# Designing a minibinder for an archaeal dephospho-CoA kinase

The target is an archaeal GTP-dependent dephospho-CoA kinase.

Target sequence: MKLPEEARQYLKEPLGKLFESTQSGIDYSKKSEFKRLVTVGDVVTAEFLRAGIEPDVAVVDYSIMRASADEDTKKAIENFSASSVRVKNPAGQITEELEEALKAVTPPLKIIIEGEEDLATLPAVLSAPLGSAVIYGQPDQGMVIVEVTEEKKREFEELLELFERE

Starting binder sequence: QEERHMRELRRAKASIERTAREVEKAEPSEATRLRRAAIRVLKTVLKVHKRAGKGASKAVKDKIEELFDMLLELFSAPSKLEQRQ

The two are predicted to dock like this:
Amino acid sequence: MKLPEEARQYLKEPLGKLFESTQSGIDYSKKSEFKRLVTVGDVVTAEFLRAGIEPDVAVVDYSIMRASADEDTKKAIENFSASSVRVKNPAGQITEELEEALKAVTPPLKIIIEGEEDLATLPAVLSAPLGSAVIYGQPDQGMVIVEVTEEKKREFEELLELFERE
Amino acid sequence: QEERHMRELRRAKASIERTAREVEKAEPSEATRLRRAAIRVLKTVLKVHKRAGKGASKAVKDKIEELFDMLLELFSAPSKLEQRQ
């Protein structure tokens, strides 16, 4: 399914609780004892791993910045002992491959995206058990934690209705 | 066809304005409900935009653009409300 161009900017707002510091988001996650922890994005995944918190699902794309700062991110993700699957997900899309990978999780799992991973938050919330968290980076603002509730699942179902099926 | 589009757009505008007033006085616990209301109005405006197409009158096109701008402002409000917790 594809997101219409006119709708893209409406998904740029944080879809959950915004934490402007990495440490505050990590502390909140430790305190909350989420049933399942899903990280979306290389940076947020590496930050949790370096803090000693292993996600149950990590959705990553090794699309690495040229700067040497990304080497620590790569190493953290590579050293994460988890099964891996490779999934195609072009920009602005949520593919069937991605949806199936998120439904069929045996934790811990790395989902390695060929394309863009940022829309993976939507199917991740819909497939996760209640009491889970889905965590993603918000560019230039920090990290967002989406706590999976019935109401949040209904919100995200309505967001998916903005998408066009193929 | 144009009359139907304008009626739908006027109803959508009223919904945006009503939702914005609700956000101003809402508790943070209402953020999800209010975001869902904004999403439903966005769906309506997108459907009218698609049906009207490039051949739409200037009045319809201007109203759609007005509502997209209002919706962009509206979508930030429930998120800010949620962050106040």
């Amino acid at each position: 399914m594809k997101l219409p161009e006119e709708a893209r900017q409406y998904l740029k707002e944080p879809l959950g609780k915004l934490f402007e510091s990495t440490q505050s988001g990590i502390d909140y996650s430790k305190k909350s004892e989420f049933k399942r922890l899903v990280t979306v994005g290389d940076v947020v995944t590496a930050e949790f791993l370096r803090a000693g918190i292993e996600p149950d699902v990590a959705v990553v794309d090794y699309s690495i910045m040229r700067a040497s700062a990304d080497e620590d991110t790569k190493k953290a993700i590579e050293n994460f002992s988890a099964s891996s699957v490779r999934v195609k997900n072009p920009a602005g899309q949520i593919t069937e491959e991605l949806e199936e990978a998120l439904k069929a999780v045996t934790p811990p799992l790395k989902i390695i995206i060929e394309g863009e991973e940022d829309l993976a938050t939507l199917p991740a919330v819909l497939s996760a058990p209640l009491g889970s968290a889905v965590i993603y980076g918000q560019p230039d603002q920090g990290m967002v934690i989406v706590e999976v509730t019935e109401e949040k699942k209904r919100e995200f179902e309505e967001l998916l209705e903005l998408f066009e099926r193929e | 066809q144009e009359e139907r589009h304008m009626r739908e757009l006027r109803r959508a505008k009223a919904s945006i304005e009503r939702t914005a007033r609700e956000v101003e006085k809402a508790e943070p616990s209402e953020a999800t409900r209010l975001r869902r209301a904004a999403i439903r109005v966005l769906k309506t405006v997108l459907k009218v935009h698609k049906r009207a197409g490039k051949g739409a009158s200037k009045a319809v096109k201007d109203k759609i653009e007005e509502l997209f701008d209002m919706l962009l402002e509206l979508f930030s409000a429930p998120s800010k409300l949620e962050q106040r917790q």

All structures and binding outcomes here are computer predictions, not measurements.

## Around target Tyr10, and the binder's first helix

Incorporating Leu42→Phe in the binder's second helix is predicted to reduce affinity. Leu42 rests against target Tyr10 and Leu162. The phenylalanine keeps both and reaches target Ala7, while binder Phe68 picks up target Glu6. Added contacts do not explain a loss, though a rigid ring may fit here less comfortably than leucine. The starting sequence remains the working design.

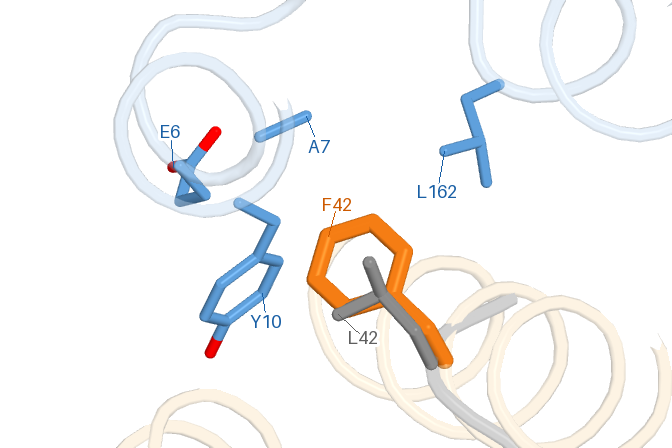
Leu42→Phe beside target Glu6, Ala7, Tyr10 and Leu162, with the old side chain gray, the new one orange and target residues blue. Dashes in these pictures mark polar contacts in a single prediction; the discussion ignores those that don't recur across predictions.

The predicted outcome of Leu72→Gly, in the binder's third helix, is a gain in binding. Leu72 lies against target Gln9 and Tyr10, whereas glycine only grazes Tyr10. Binder Phe68, a turn away, now settles against target Glu6 and Tyr10, so removing the leucine may make room for a better ring contact. Gly72 enters the working design.

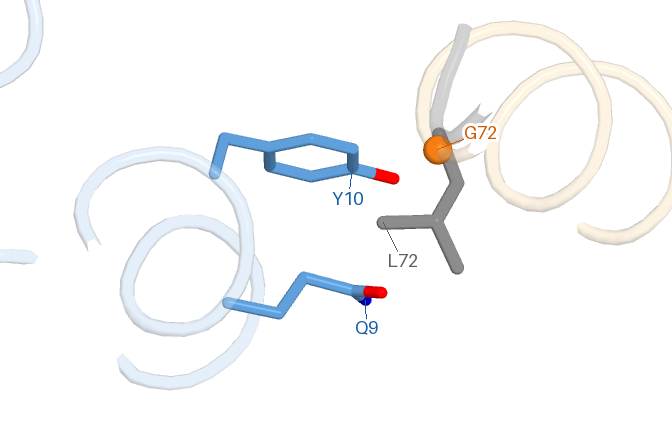
Leu72→Gly with target Gln9 and Tyr10.

Following Glu3→Gly, the target is expected to be bound about as well as by the working design. Neither residue at this position in the binder's first helix makes lasting contact with the target. Glu3 stays.

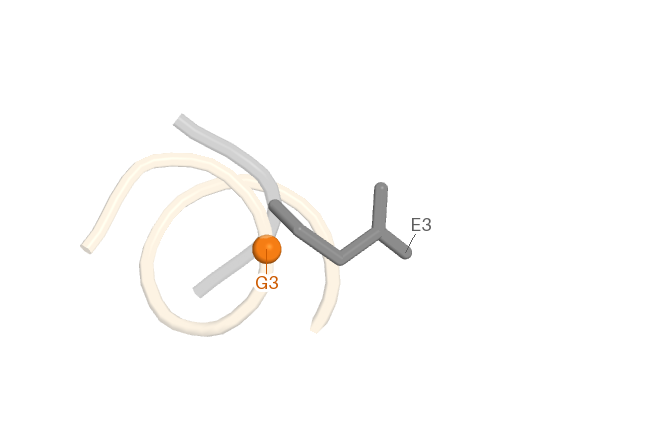
Glu3→Gly, with no target residue near enough to draw.

Incorporating Phe68→Asp/Gln83→Met is predicted to reduce affinity sharply. In the working design, Phe68 lies against target Glu6 and Tyr10, and Gln83, near the end of the same helix, hydrogen-bonds to the backbone of target Gly16 and Leu18. The variant cannot be placed reliably on the target, so its contacts are unknown. Aspartate would bring negative charge near Glu6, and methionine lacks glutamine's hydrogen-bonding amide. Either could matter, and neither is kept.

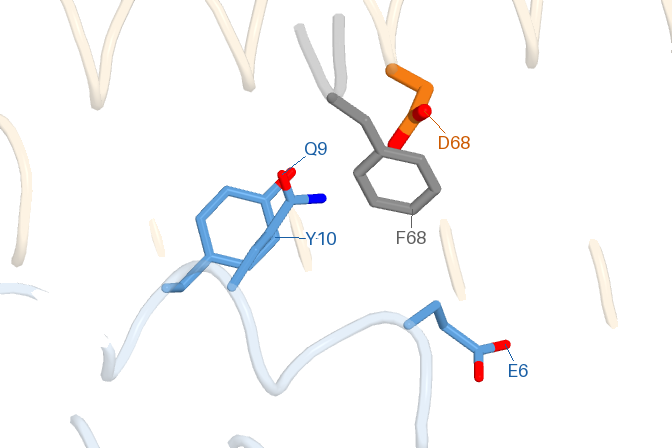
Phe68→Asp with target Glu6, Gln9 and Tyr10.

## The target's acidic helix and the Tyr10 patch

The computed outcome of Lys43→Asn, in the second helix, is no real change in binding. Lys43 touches target Glu161 and Leu162 and forms a salt bridge with Glu161. Asparagine touches both without the charge pairing. Elsewhere, binder Ser76 gains target Glu13 and Phe68 slips off Tyr10. The salt bridge seems dispensable, perhaps because water competes for exposed charges. The working design keeps Lys43.

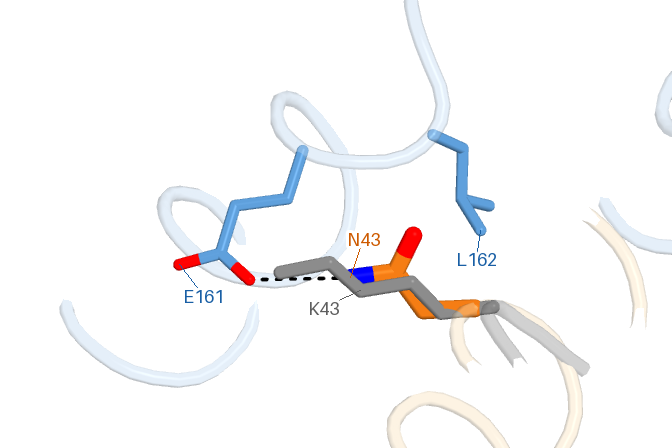
Lys43→Asn with target Glu161 and Leu162.

Following Arg36→Asp, also in the second helix, the target is predicted to be bound far worse than by the working design. Arg36 stretches along target Arg154, Glu155 and Glu158, pairing its charge with Glu158. The short aspartate loses all this and puts a negative charge near Glu155. Binder Lys43 takes up a salt bridge to Glu158 as binder Arg40 loses its own, and Phe68 leaves Tyr10. Lost packing and repulsion probably both contribute. Arg36 stays.

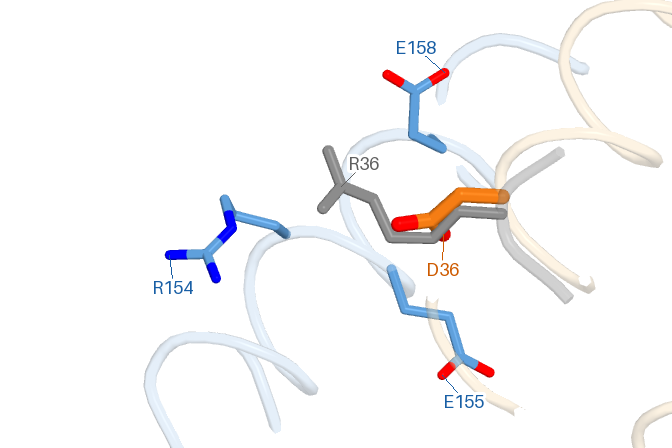
Arg36→Asp with target Arg154, Glu155 and Glu158.

Incorporating Phe68→Gly is expected to reduce affinity. The hydrogen bond from this position to target Tyr10 survives because it uses the binder's backbone. The ring's packing against target Glu6 and Tyr10 disappears, and a new contact between binder Ser76 and target Glu13 apparently cannot compensate. Glycine also tends to loosen helices. Phe68 is retained.

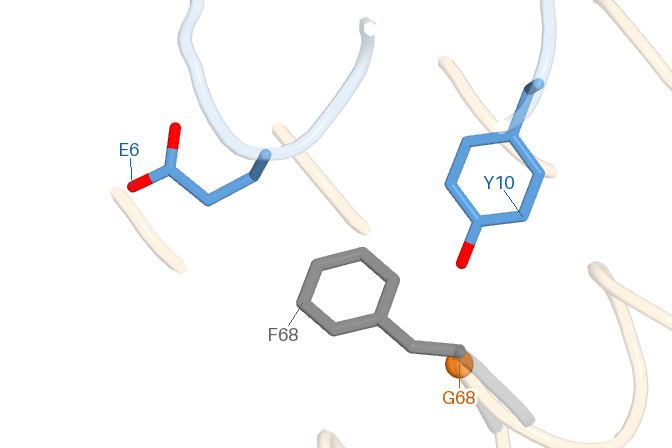
Phe68→Gly with target Glu6 and Tyr10.

The predicted outcome of Lys43→Gln/Phe75→Tyr is a large loss of binding. Gln43 trades the salt bridge for hydrogen bonds to target Glu161 and the backbone of Glu158. In the third helix, Phe75 rests on target Tyr10; tyrosine also hydrogen-bonds to that residue's backbone and touches target Glu13. Meanwhile, binder Phe68 loses its packing on Tyr10, and binder Glu82 leaves target Gly16. New hydrogen bonds need not help, since polar groups must shed water to form them. The mutations' effects cannot be separated, and both are dropped.

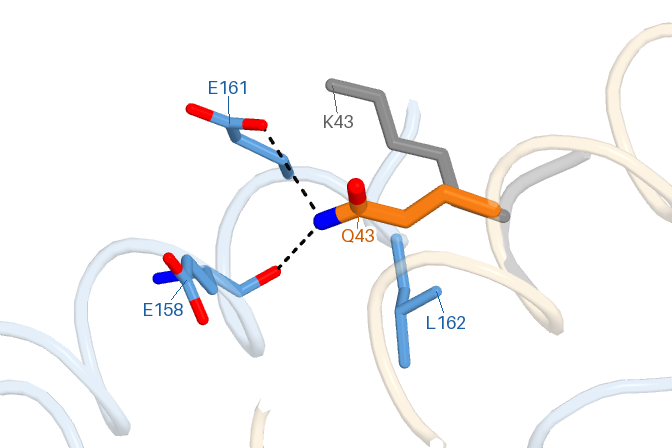
Lys43→Gln with target Glu158, Glu161 and Leu162.

## Both ends of the binder's second helix

Following Thr32→Ile/Lys80→Arg, the target is predicted to be bound better than by the working design. Thr32, early in the second helix, touches target Glu151 and Glu155. Isoleucine extends this to target Lys152, plausibly because even charged side chains have nonpolar stems to pack against. Position 80, in the third helix, makes no persistent target contact with either residue. The visible change is at 32, but the gain belongs to the pair, and both join the working design.

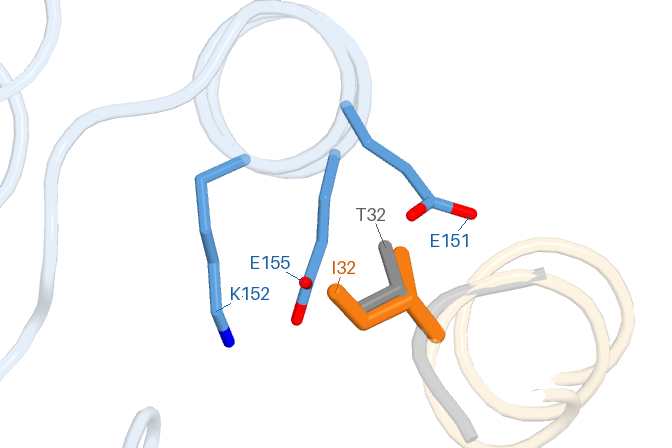
Thr32→Ile with target Glu151, Lys152 and Glu155.

Incorporating Lys50→Leu/Glu82→Ile is expected to reduce affinity greatly. Lys50, late in the second helix, forms a salt bridge with target Glu164. Glu82, in the third, forms one with target Lys152 and touches Gly16. Nonpolar replacements can make neither bridge, which may be why no dependable binding arrangement emerges. Their individual costs are unknown, and the working design is unchanged.

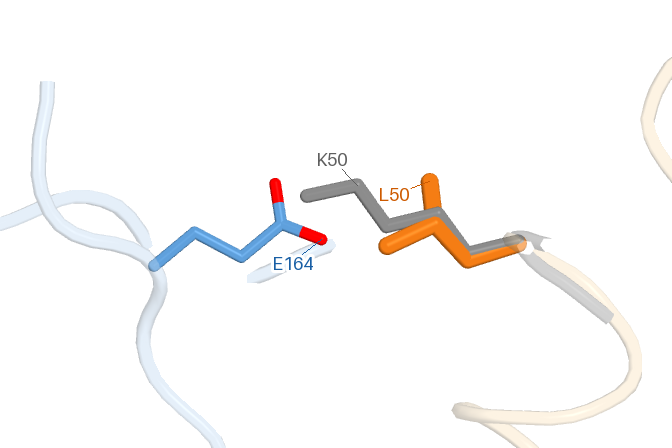
Lys50→Leu near target Glu164, with the variant laid onto the earlier design's pose.

The computed outcome of Ile32→Tyr is a loss of binding. Where isoleucine meets target Glu151, Lys152 and Glu155, tyrosine meets only Glu151. The ring is probably too bulky to settle among them, and Ile32 stays.

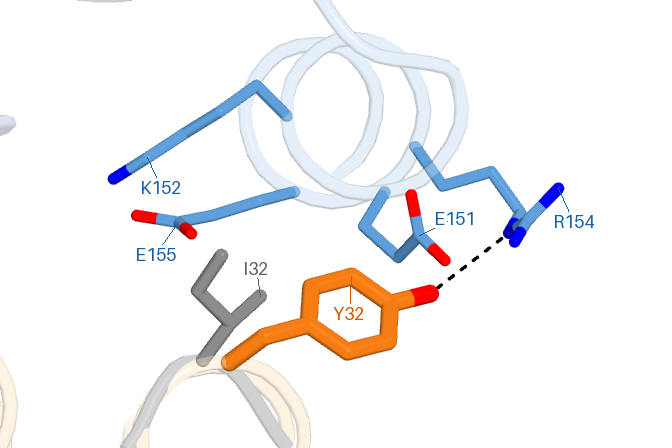
Ile32→Tyr with target Glu151, Lys152, Arg154 and Glu155.

Following Ile32→Thr/Lys43→Arg, the target is predicted to be bound about as well as by the working design. Threonine gives up target Lys152, while arginine reproduces lysine's contacts, including the salt bridge to target Glu161. Either both mutations matter little or they offset each other, which cautions against crediting isoleucine alone for the earlier gain. Neither is adopted.

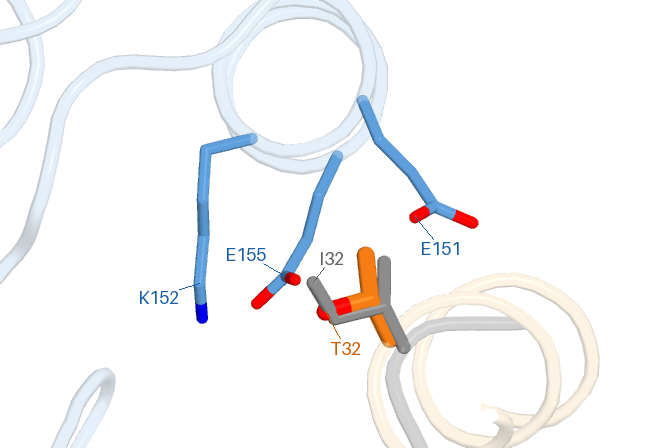
Ile32→Thr with target Glu151, Lys152 and Glu155.

## The third helix and its neighbours

Incorporating Leu46→Met/Glu82→Leu is predicted to reduce affinity sharply. Leu46, in the second helix, only brushes target Glu6, Ala7 and Leu162; methionine presses against these and target Pro4. Leu82 loses the salt bridge to target Lys152 and hardly reaches the loop around Gly16. Other contacts also go: binder Ile32 with target Lys152, Ile39 with Leu162, and His49 with Glu6. Both variants that replace Glu82 fare very poorly, suggesting that its charge matters, although neither isolates it. The pair is discarded.

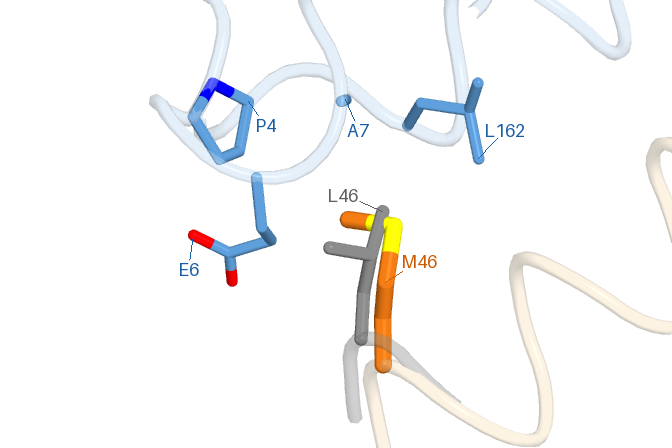
Leu46→Met with target Pro4, Glu6, Ala7 and Leu162.

The expected outcome of Phe75→Tyr/Gln83→Met is a large loss of binding. Tyr75 again hydrogen-bonds to the backbone of target Tyr10, and binder Phe68 again loses its packing there. Met83 touches target Pro14 and Leu18 but gives up glutamine's hydrogen bonds to the Gly16 and Leu18 backbone. Exposed backbone needs polar partners, so this is a plausible cost, but both mutations have now appeared in other poor pairs and either may be responsible. Neither is kept.

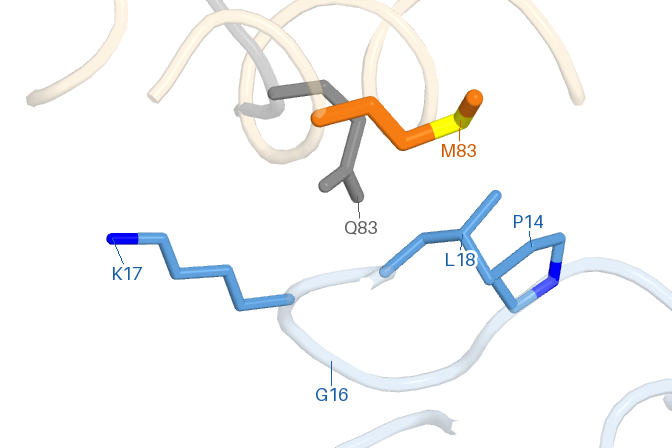
Gln83→Met with target Pro14, Gly16, Lys17 and Leu18.

Following Phe68→Trp, the target is predicted to be bound about as well as by the working design. Tryptophan preserves the packing against target Glu6 and Tyr10 and the backbone hydrogen bond. Together with the glycine result, this suggests that an aromatic ring helps here but a larger one adds nothing. Phe68 stays.

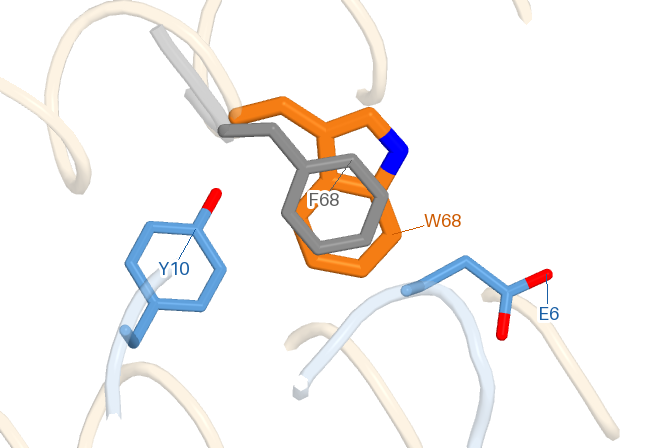
Phe68→Trp with target Glu6 and Tyr10.

Incorporating Arg36→Lys/Phe75→Met is predicted to reduce affinity greatly. Lys36 is still positive, yet it packs only against target Glu155, losing Arg154 and Glu158, and its charge remains near Arg154. Binder Lys43 again bridges to Glu158. Met75 keeps contact with target Tyr10, though without a ring. Arginine's reach and flat tip may matter beyond its charge, but methionine could share the blame. The working design stands.

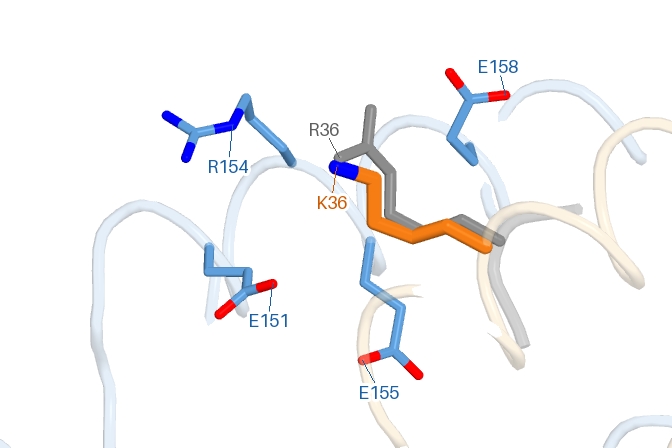
Arg36→Lys with target Glu151, Arg154, Glu155 and Glu158.

## Along target Glu151 to Leu162

The computed outcome of Ile32→Asn/Ile39→Trp is a loss of binding. Asn32 hydrogen-bonds to target Lys152 but leaves Glu155. Ile39, midway along the second helix, sits against target Glu158, Leu159 and Leu162. Tryptophan also reaches target Tyr10 and Leu11 and hydrogen-bonds to Glu155, while binder Arg36 loses its salt bridge to Glu158. The contacts give no clear explanation, though the large ring may crowd the interface. Both mutations are dropped.

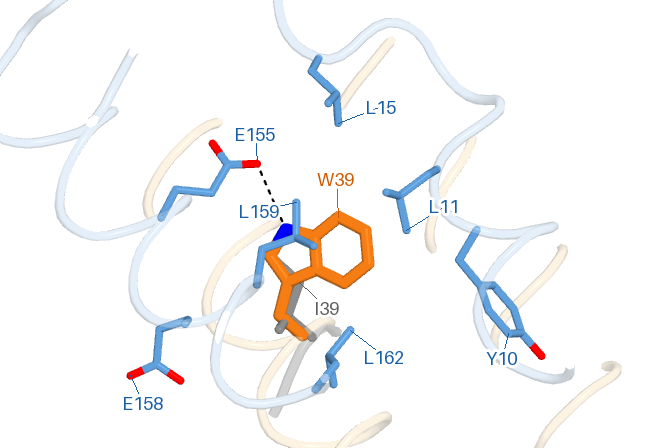
Ile39→Trp with target Tyr10, Leu11, Leu15, Glu155, Glu158, Leu159 and Leu162.

Following Ile32→Ser/Arg84→Gln, the target is predicted to be bound better than by the working design. Serine gives up target Lys152, keeps Glu151 and hydrogen-bonds to Glu155, a natural partner for a hydroxyl. Position 84, near the binder's C-terminus, has no lasting target contact before or after. The new hydrogen bond may help, but the mutations are not tested separately. Binder Arg36 loses its salt bridge to Glu158 here too, so its value probably lies largely in the packing it retains. Both mutations are carried forward.

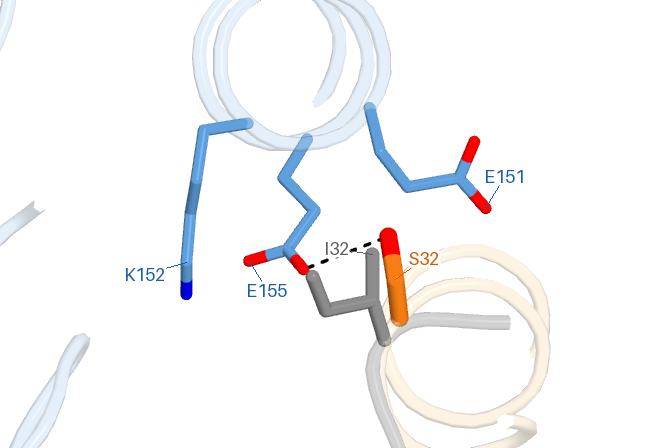
Ile32→Ser with target Glu151, Lys152 and Glu155.

## The whole interface

The best design carries Thr32→Ser/Leu72→Gly/Lys80→Arg/Arg84→Gln. It is predicted to bind far better than the starting design, and its interface is modelled with confidence.

Final binder sequence: QEERHMRELRRAKASIERTAREVEKAEPSEASRLRRAAIRVLKTVLKVHKRAGKGASKAVKDKIEELFDMLGELFSAPSRLEQQQ

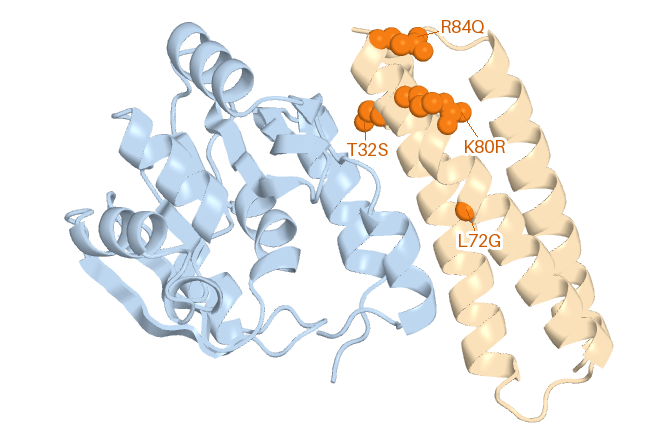
The final complex, with the target pale blue, the binder pale orange and side chains that differ from the start as orange spheres.

Around target Tyr10, the predictions favor a nonpolar cluster on the binder: leucine at 42 and 71, phenylalanine or tryptophan at 68, and glycine in place of leucine at 72. Phe75 is the safer choice, although it is only ever replaced alongside another mutation.

Along the target's acidic helix, they favor arginine at binder position 36. Binder Arg35, Arg40 and Lys50 pair with target Glu155, Glu158 and Glu164, while Ile39 covers Leu159 and Leu162. Position 43 tolerates lysine, asparagine and apparently arginine. Position 32 seems to suit a compact side chain that stays in touch with Glu155, with serine in the best design.

At the target's Pro14 to Leu18 stretch, they favor keeping the binder polar. Ser79 and Gln83 hydrogen-bond to the target backbone, and Glu82 pairs with nearby target Lys152.

The predictions disfavor aspartate at binder position 36, removing the ring at 68, and the aromatic replacements tried at 32 and 42. Evidence from paired mutations also argues, less firmly, against tryptophan at 39, tyrosine at 75, and nonpolar residues at 50, 82 and 83.